The starting design was an antibody Fv directed at a DUF1858 domain-containing protein from Thermotogota.

Target sequence: MISKNMPIPEIVDRYPFLIDFFLKKGIKLMVCGDVLWGTLEEEVNRQGKSEELDSIIKEANQIIQEKGSSGRTYLDLGGRNDG

Starting design: VH: QVQLVQSGAEVKKPGASVKVSCKASGYTIRHHGVNWMRQAPGQGLEWMGWIRASLGLRKYADKFQGRVTFTLDTSISTAYMELSRLRSDDTAVYYCARLFPSIKNDRAYWGQGTLVTVSS VL: DVVMTQSPLSLPVTLGQPASISCRSSQSFGENPDDTELHWYLQKPGQSPQLLIYKVSNRASGVPDRFSGSGSGTDFTLKISRVEAEDVGVYYCMQAEGYWVTFGQGTKLEIK

Predicted starting complex, target first:
């Protein structure tokens, strides 16, 4: 489960499939292959998306529960790069 | 201090492959992206992609998809870029870099560059 | 695909005079510089590129205050208030939105 006080590096390490989910919501967790520092709330506030954050977290936690430990099968290379 | 040190210059024939290494020190390479760029003689910088070890994620620029492979050996803090089926227009200086600046880290770090010459 | 277009590509400048370099993107980055991954690099002759300005207007460590960056949307500018001999090199803008990185073509600054 994730919370708004959770550090982004922890979210990415535990639930890497959420990287694409947050990107689709207009929230970046990475730049140039680097994971952003700080808590989810801090970075989402800096990115101007704080009003939506509670509902986004609820949806993310629902995705986490649906995937369970097998959510790591989602760790294939994203986007067009299949390399 | 943070440092990226690349392998030495290489001369290759068309059709061969080259593997450039990039050894990181002064930080934990596992938690950061390693970006690869190249610069042909007299030309500008061209981004090739990045790798992030802890996630197994790789991103390749479209131009290089299918010819380039990024790997990472975290036990020796070394990233690798392998470019296959070399052509003369692959002659360039190849750079590894950690590109992301932030409030906590207002620097980018680049390797010294590796000249790869592809000639008959 | 975001295309970054610099102008001019060649910039001869008299020592002590100001210089200005433009970078235009094919896609808008919005109006918030804190959320804009638009950066400037300087590559001095024979050296690796060095970060000069990050996120539109923030000077990197050790960069003199004669360098400044500005802009929003699609139009960004790097300014040097008084050009010195050590400023010779090629200037690149770089965008890092999403998972892609794009460099501009470069602007070669020379002392005339």
């Amino acid at each position: 489960m994730i919370s708004k006080n959770m550090p982004i590096p922890e979210i990415v390490d535990r639930y890497p499939f959420l990287i694409d989910f947050f990107l689709k919501k207009g929230i970046k967790l990475m730049v140039c292959g680097d994971v952003l520092w700080g808590t989810l709330e801090e970075e989402v506030n800096r990115q101007g998306k704080s009003e939506e954050l509670d509902s986004i977290i609820k949806e993310a936690n629902q995705i986490i529960q649906e995937k369970g430990s097998s959510g790591r099968t989602y760790l294939d290379l994203g986007g067009r790069n299949d390399g | 201090q943070v440092q990226l040190v690349q392998s030495g210059a290489e001369v290759k024939k068309p059709g061969a492959s080259v593997k450039v290494s990039c050894k990181a020190s002064g930080y934990t390479i596992r938690h950061h992206g390693v970006n690869w760029m190249r610069q042909a003689p007299g030309q500008g910088l061209e981004w090739m992609g990045w790798i992030r070890a802890s996630l197994g994620l790789r991103k390749y620029a479209d131009k290089f998809q299918g010819r380039v492979t990024f790997t990472l050996d975290t036990s020796i803090s070394t990233a690798y870029m392998e470019l296959s089926r070399l052509r003369s227009d692959d002659t360039a200086v190849y750079y590894c870099a950690r590109l992301f600046p932030s409030i906590k880290n207002d620097r980018a770090y680049w390797g010294q560059g590796t000249l790869v010459t592809v000639s008959s | 695909d975001v295309v970054m277009t610099q102008s001019p590509l060649s910039l001869p400048v008299t020592l002590g005079q100001p210089a200005s370099i433009s970078c235009r993107s094919s896609q808008s980055f919005g109006e918030n510089p804190d959320d804009t991954e638009l950066h400037w690099y300087l590559q001095k002759p024979g050296q690796s590129p060095q970060l000069l300005i990050y996120k539109v207007s923030n000077r990197a460590s050790g960069v003199p205050d004669r360098f400044s960056g500005s802009g929003s949307g699609t139009d960004f500018t790097l300014k040097i208030s008084r050009v010195e001999a050590e400023d010779v090199g090629v200037y690149y803008c770089m965008q890092a939105e999403g998972y892609w990185v794009t460099f501009g073509q470069g602007t070669k600054l020379e002392i005339k």

All structures were modelled, and every effect on binding is a computed estimate with no experimental test behind it. Residues are numbered sequentially along each chain, not by an antibody scheme.

The Fv gathered around the target loop running from K28 to W37. Heavy-chain W50 lay against target M30, C32 and G33, heavy-chain F100 covered target V31, D34 and L36, and heavy-chain G33 and N35 hydrogen-bonded to the loop. Light-chain D35, E37 and E97 formed salt bridges with target K28, while light-chain Y99 rested on I19 and L23 in a target helix. Each design was compared with the best so far, called the reference.

## Design 1: light-chain position 98

Light-chain G98V gave a predicted gain and became the reference. Glycine had only grazed target M30, whereas valine packed against target L23, probably adding useful hydrophobic burial. Hydrogen bonds also appeared from heavy-chain H32 to target D34 and from light-chain Y99 to target D20, although light-chain E37 lost its salt bridge.

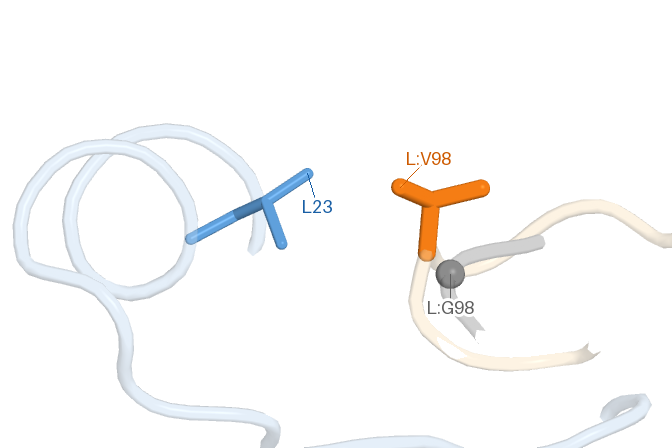
Light-chain G98V beside target L23, with the old side chain gray, the new one orange and the target blue. In every panel, a dashed line is a polar contact in that particular model; only those that persist from model to model count as bonds in the text.

## Design 2: charges on both chains

Heavy-chain H31D + K104E with light-chain D35Y ranked about level and was not kept. The heavy-chain positions had little or no target contact. Tyrosine gave up salt bridges to target K28 and R46 but packed against R46 and Q47. Opposing effects among the swaps may have cancelled.

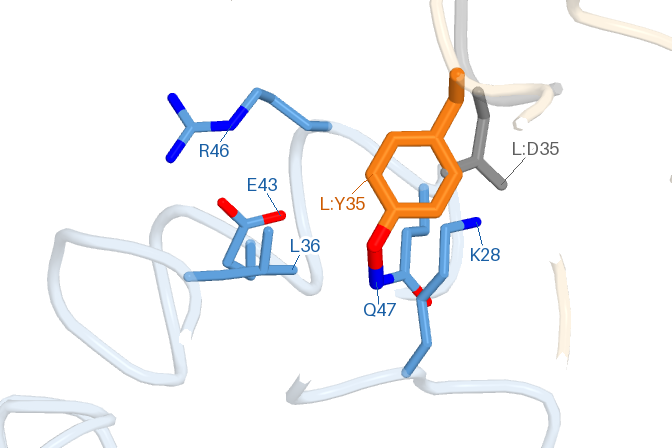
Light-chain D35Y with target K28, R46 and Q47.

## Design 3: three larger side chains

Heavy-chain N35Y + G56A with light-chain T36R ranked lower. The complex could not be modelled reliably, so the new contacts are unknown. Only heavy-chain N35 had been closely engaged, hydrogen-bonding to the backbone of target C32, which makes the bulky tyrosine a plausible but unproven cause.

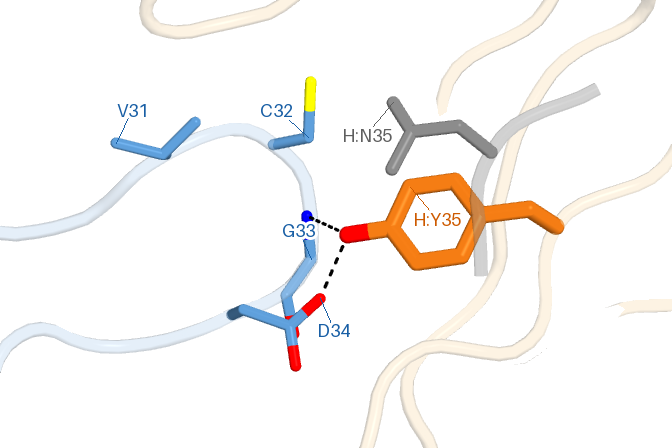
Heavy-chain N35Y with target V31, C32, G33 and D34.

## Design 4: heavy-chain positions 50, 56 and 100

The modelled interface deteriorated with heavy-chain W50S + G56H + F100V. Serine lost the tryptophan's broad contact with the target loop, valine no longer reached target D34 or L36, and histidine merely brushed target D76. The Fv also shifted. Lost aromatic surface is a likely explanation, though no swap was tested alone.

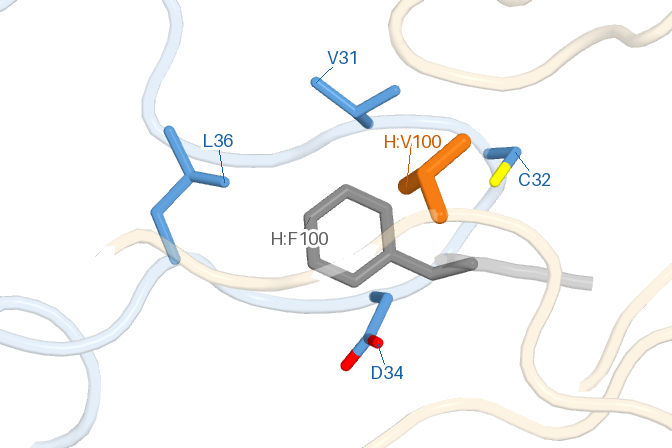
Heavy-chain F100V with target V31, C32, D34 and L36.

## Design 5: heavy-chain position 100

Heavy-chain F100Y left the ranking essentially unchanged, and the reference stayed. Both rings covered target V31, D34 and L36, so the hydroxyl apparently added little.

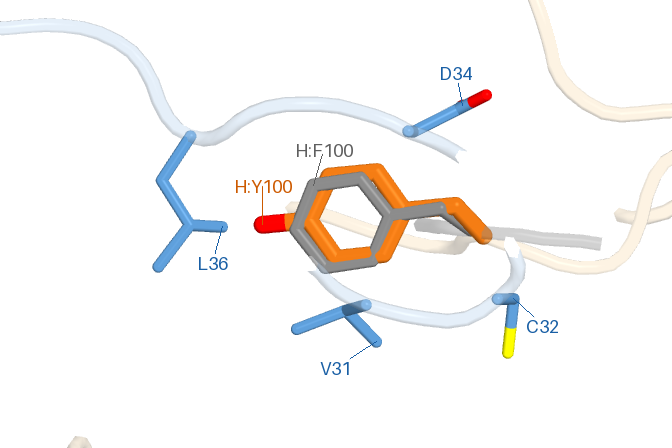
Heavy-chain F100Y with target V31, D34 and L36.

## Design 6: heavy-chain positions 52, 58 and 100

Heavy-chain R52N + R58F + F100Y ranked higher, and all three were carried forward. Position 52 exchanged a salt bridge with target D13 for a hydrogen bond to the backbone of target G33, a job suited to a short amide. Phenylalanine packed against L75 and D76 in the target's tail. Since F100Y alone had been neutral, the gain probably came from one or both arginine replacements.

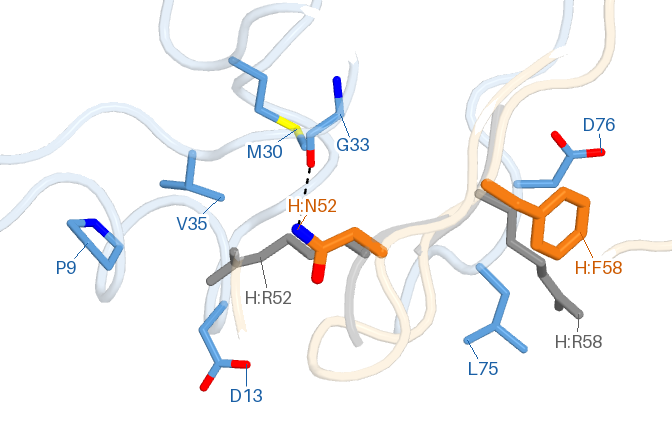
Heavy-chain R52N + R58F with target D13, G33, V35, L75 and D76.

## Design 7: heavy-chain position 58

Heavy-chain F58T was predicted to stabilize the complex and joined the reference. Contacts with target L75, D76 and L77 disappeared, leaving a faint touch on N81. The Fv moved, bringing light-chain A96 against target C32, light-chain E97 into a backbone hydrogen bond with that cysteine, and light-chain V98 against target K28. The benefit seems to have come from this new seating more than from threonine's own contacts.

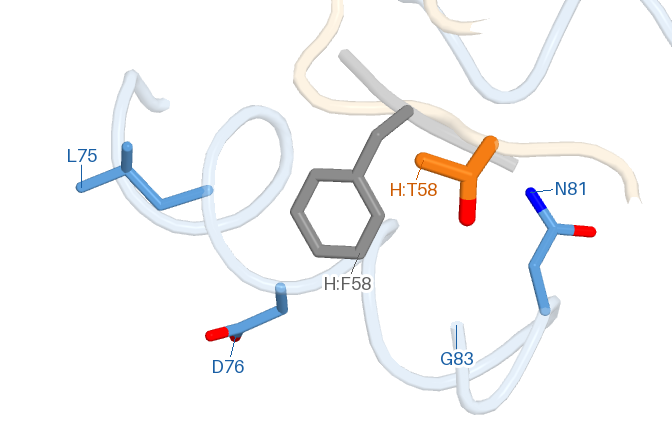
Heavy-chain F58T with target L75, D76 and N81.

## Design 8: all three heavy-chain CDRs

A predicted loss followed heavy-chain H32Y + N52D + Y100T. The first two swaps removed hydrogen bonds to target D34 and G33, respectively, and threonine fell short of target D34 and L36. The pose shifted and the light-chain contacts gained in design 7 vanished. Any of these changes could have contributed.

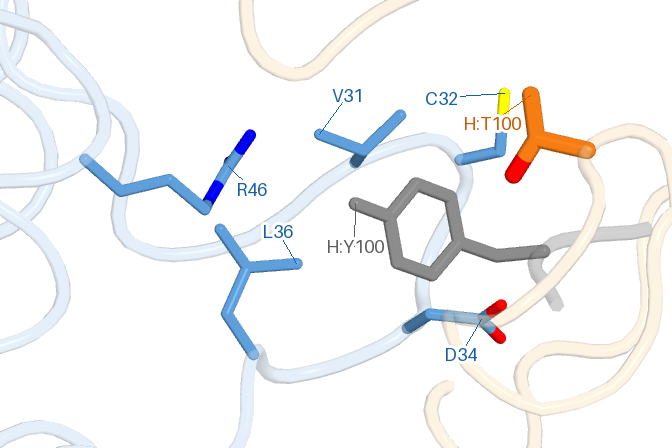
Heavy-chain Y100T with target V31, C32, D34 and L36.

## Design 9: light-chain position 35

On its own, light-chain D35Y ranked lower. Tyrosine kept a backbone hydrogen bond to target K28 and engaged target R46, but it could not replace the aspartate's salt bridge to K28. The Fv also shifted, losing light-chain contacts with target C32. Both charge and seating may have mattered here, although the swap had been tolerated in the different setting of design 2.

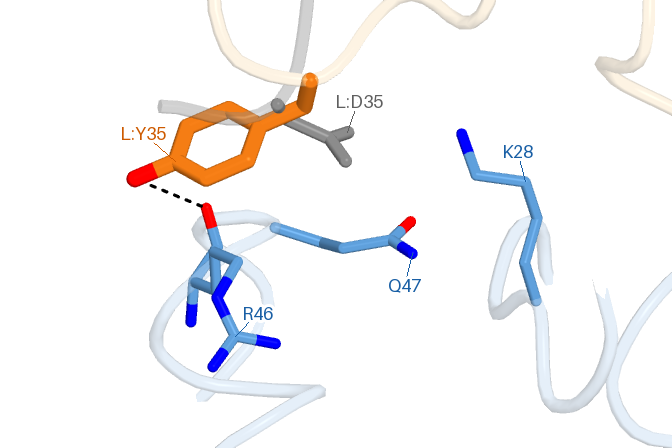
Light-chain D35Y with target K28, R46 and Q47.

## Design 10: light-chain position 37

Light-chain E37D was predicted to destabilize the complex. Both acids formed a salt bridge with target K28 and touched target V31, so the local contacts do not explain the result. The shorter side chain may have forced the accompanying shift, which undid the contacts of light-chain A96 and E97 with target C32.

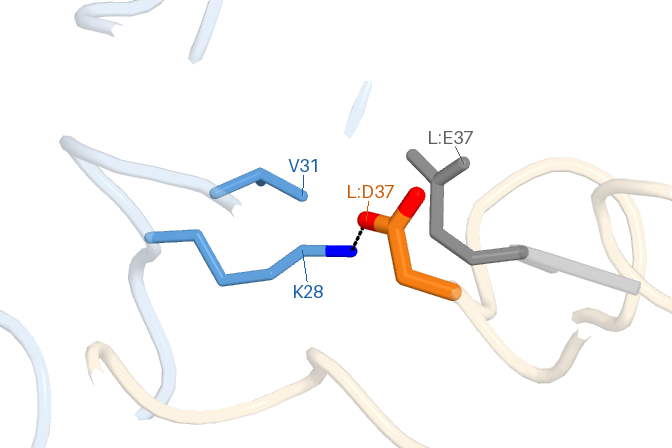
Light-chain E37D with target K28 and V31.

## Design 11: three loops across both chains

Heavy-chain S54T with light-chain D35Y + Y99R produced a predicted loss. Threonine made no lasting contact, and D35Y again removed a salt bridge to target K28. Arginine paired with target D20 and D82 but gave up the ring's packing on target L23 and M30. Because D35Y alone had already ranked lower, the arginine's own effect is uncertain.

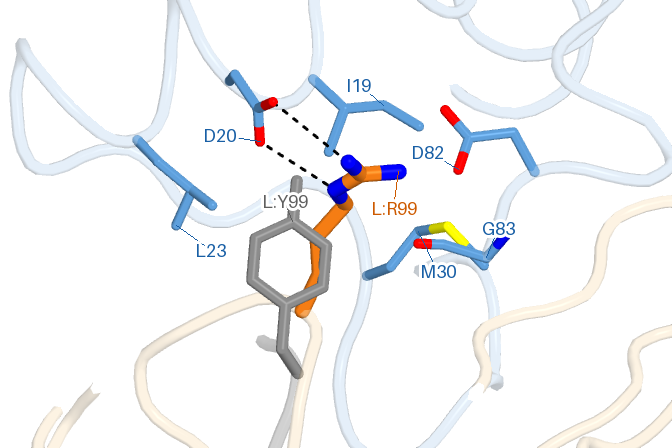
Light-chain Y99R with target I19, D20, L23, M30 and D82.

## Design 12: heavy-chain 33 and light-chain 96

The modelled interface improved with heavy-chain G33A + light-chain A96M, which became the reference. The new alanine packed against target G33 in place of a backbone hydrogen bond, while keeping the bond to target D34. Methionine extended position 96's reach from target C32 to V31 as well. Elsewhere, light-chain V98 gained a backbone hydrogen bond to target G33, and light-chain D35 a salt bridge to target R46. Closer nonpolar packing around the loop plausibly helped, but the two swaps cannot be credited separately.

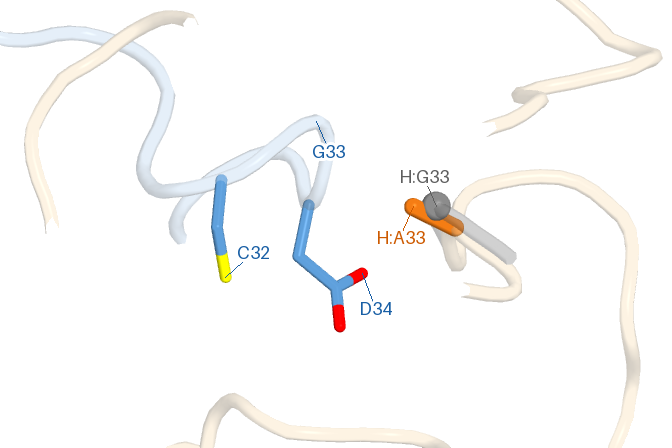
Heavy-chain G33A with target C32, G33 and D34.

## Design 13: histidine at light-chain 35

Light-chain D35H caused a large predicted loss. Histidine packed against target R46 and Q47 and hydrogen-bonded to their backbones, but the salt bridges to target K28 and R46 went, as did the backbone bond to K28. A mostly neutral ring seems a poor substitute for an acid between two positive charges. Heavy-chain H31 also lost contacts with target P9 and V35.

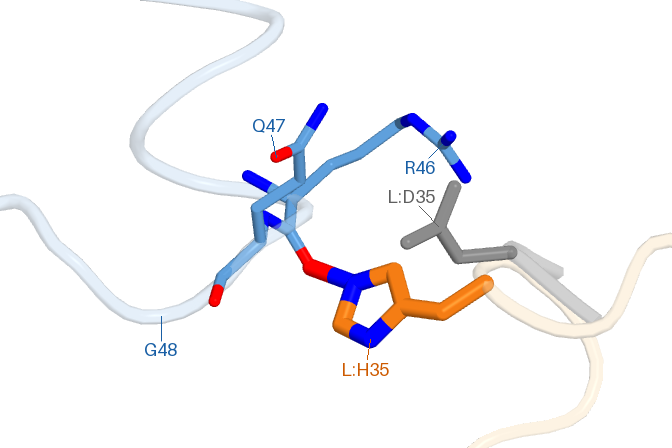
Light-chain D35H with target R46, Q47 and G48, the old binder laid onto the new pose.

## Design 14: tyrosine at light-chain 35

Light-chain D35Y, applied to the updated reference, ranked lower. Like histidine, tyrosine lay against target R46 and Q47 and lost both salt bridges, again suggesting that this pose favored an acid. The contacts do not show why histidine cost more.

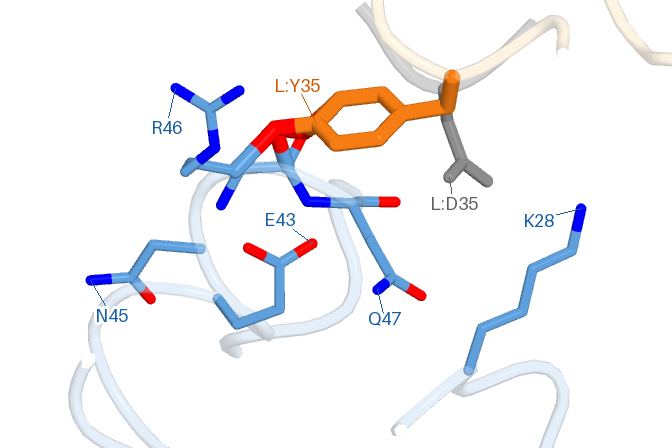
Light-chain D35Y with target K28, N45, R46 and Q47.

## Design 15: CDR-H2 and CDR-L3

Heavy-chain L57T with light-chain M96L + Y99G ranked far lower. Heavy-chain position 57 had hardly been engaged, and the new light-chain leucine retained contact with target V31 and C32. Glycine, however, lost the tyrosine's hydrogen bond to target D20 and its packing on target D20, L23 and M30. That makes Y99G the likeliest cause, though it was not isolated.

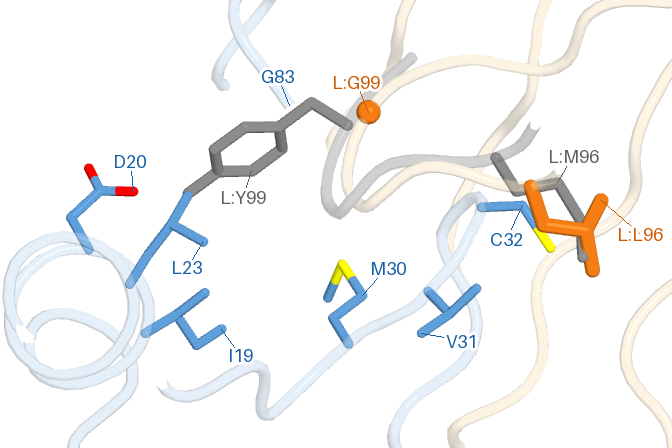
Light-chain M96L + Y99G with target D20, L23, M30, V31 and C32.

## Design 16: phenylalanine at heavy-chain 100

Heavy-chain Y100F made no appreciable difference to the ranking, and tyrosine was retained. As in design 5, either ring covered target V31, D34 and L36. Heavy-chain H31 lost the same contacts as in design 13, suggesting that they were dispensable.

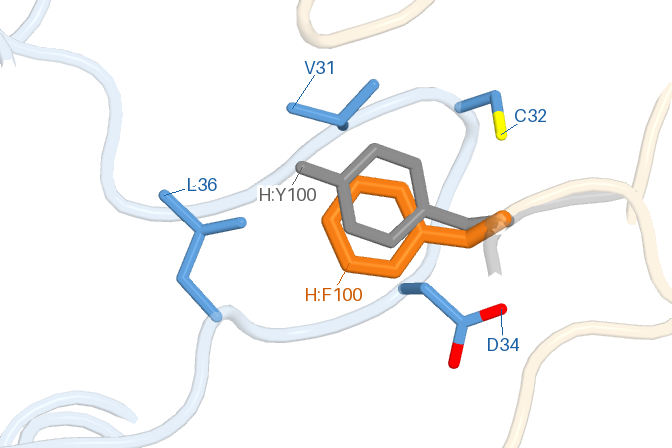
Heavy-chain Y100F with target V31, D34 and L36, the old binder laid onto the new pose.

## What the predictions favor

Design 12 was the best overall and ranked far higher than the start, with a confidently predicted interface. It carried heavy-chain G33A + R52N + R58T + F100Y and light-chain A96M + G98V.

Final design: VH: QVQLVQSGAEVKKPGASVKVSCKASGYTIRHHAVNWMRQAPGQGLEWMGWINASLGLTKYADKFQGRVTFTLDTSISTAYMELSRLRSDDTAVYYCARLYPSIKNDRAYWGQGTLVTVSS VL: DVVMTQSPLSLPVTLGQPASISCRSSQSFGENPDDTELHWYLQKPGQSPQLLIYKVSNRASGVPDRFSGSGSGTDFTLKISRVEAEDVGVYYCMQMEVYWVTFGQGTKLEIK

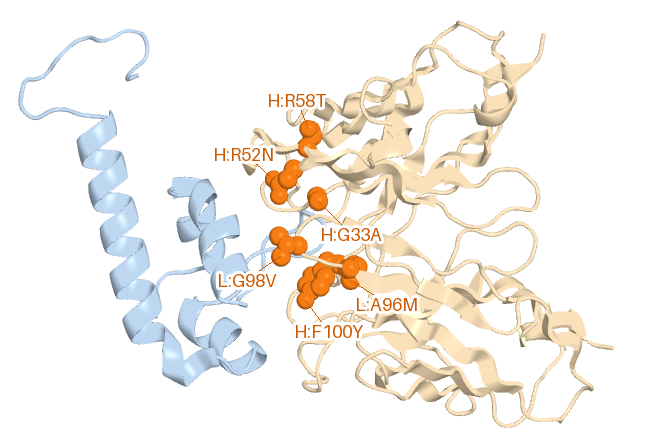
The final complex, with the target pale blue, the binder pale orange and the side chains that differ from the start as orange spheres.

The predictions favor a binder that encloses the target's M30 to L36 stretch with nonpolar side chains and hydrogen-bonds to its backbone. Packing came from heavy-chain W50 and A33, either F or Y at heavy-chain 100, and light-chain M96 and V98. Heavy-chain N35 and N52 and the main chain of light-chain 97 and 98 supplied hydrogen bonds. At heavy-chain 58, threonine was preferred to phenylalanine, apparently for the seating it allowed.

On the flanks, the models favor aspartate at light-chain 35 between target K28 and R46, glutamate over aspartate at light-chain 37, and tyrosine at light-chain 99 against target D20 and L23. Single swaps argue against histidine or tyrosine at light-chain 35. Combined swaps argue, less firmly, against enlarging heavy-chain N35 or removing the rings at heavy-chain 50 and 100 and light-chain 99.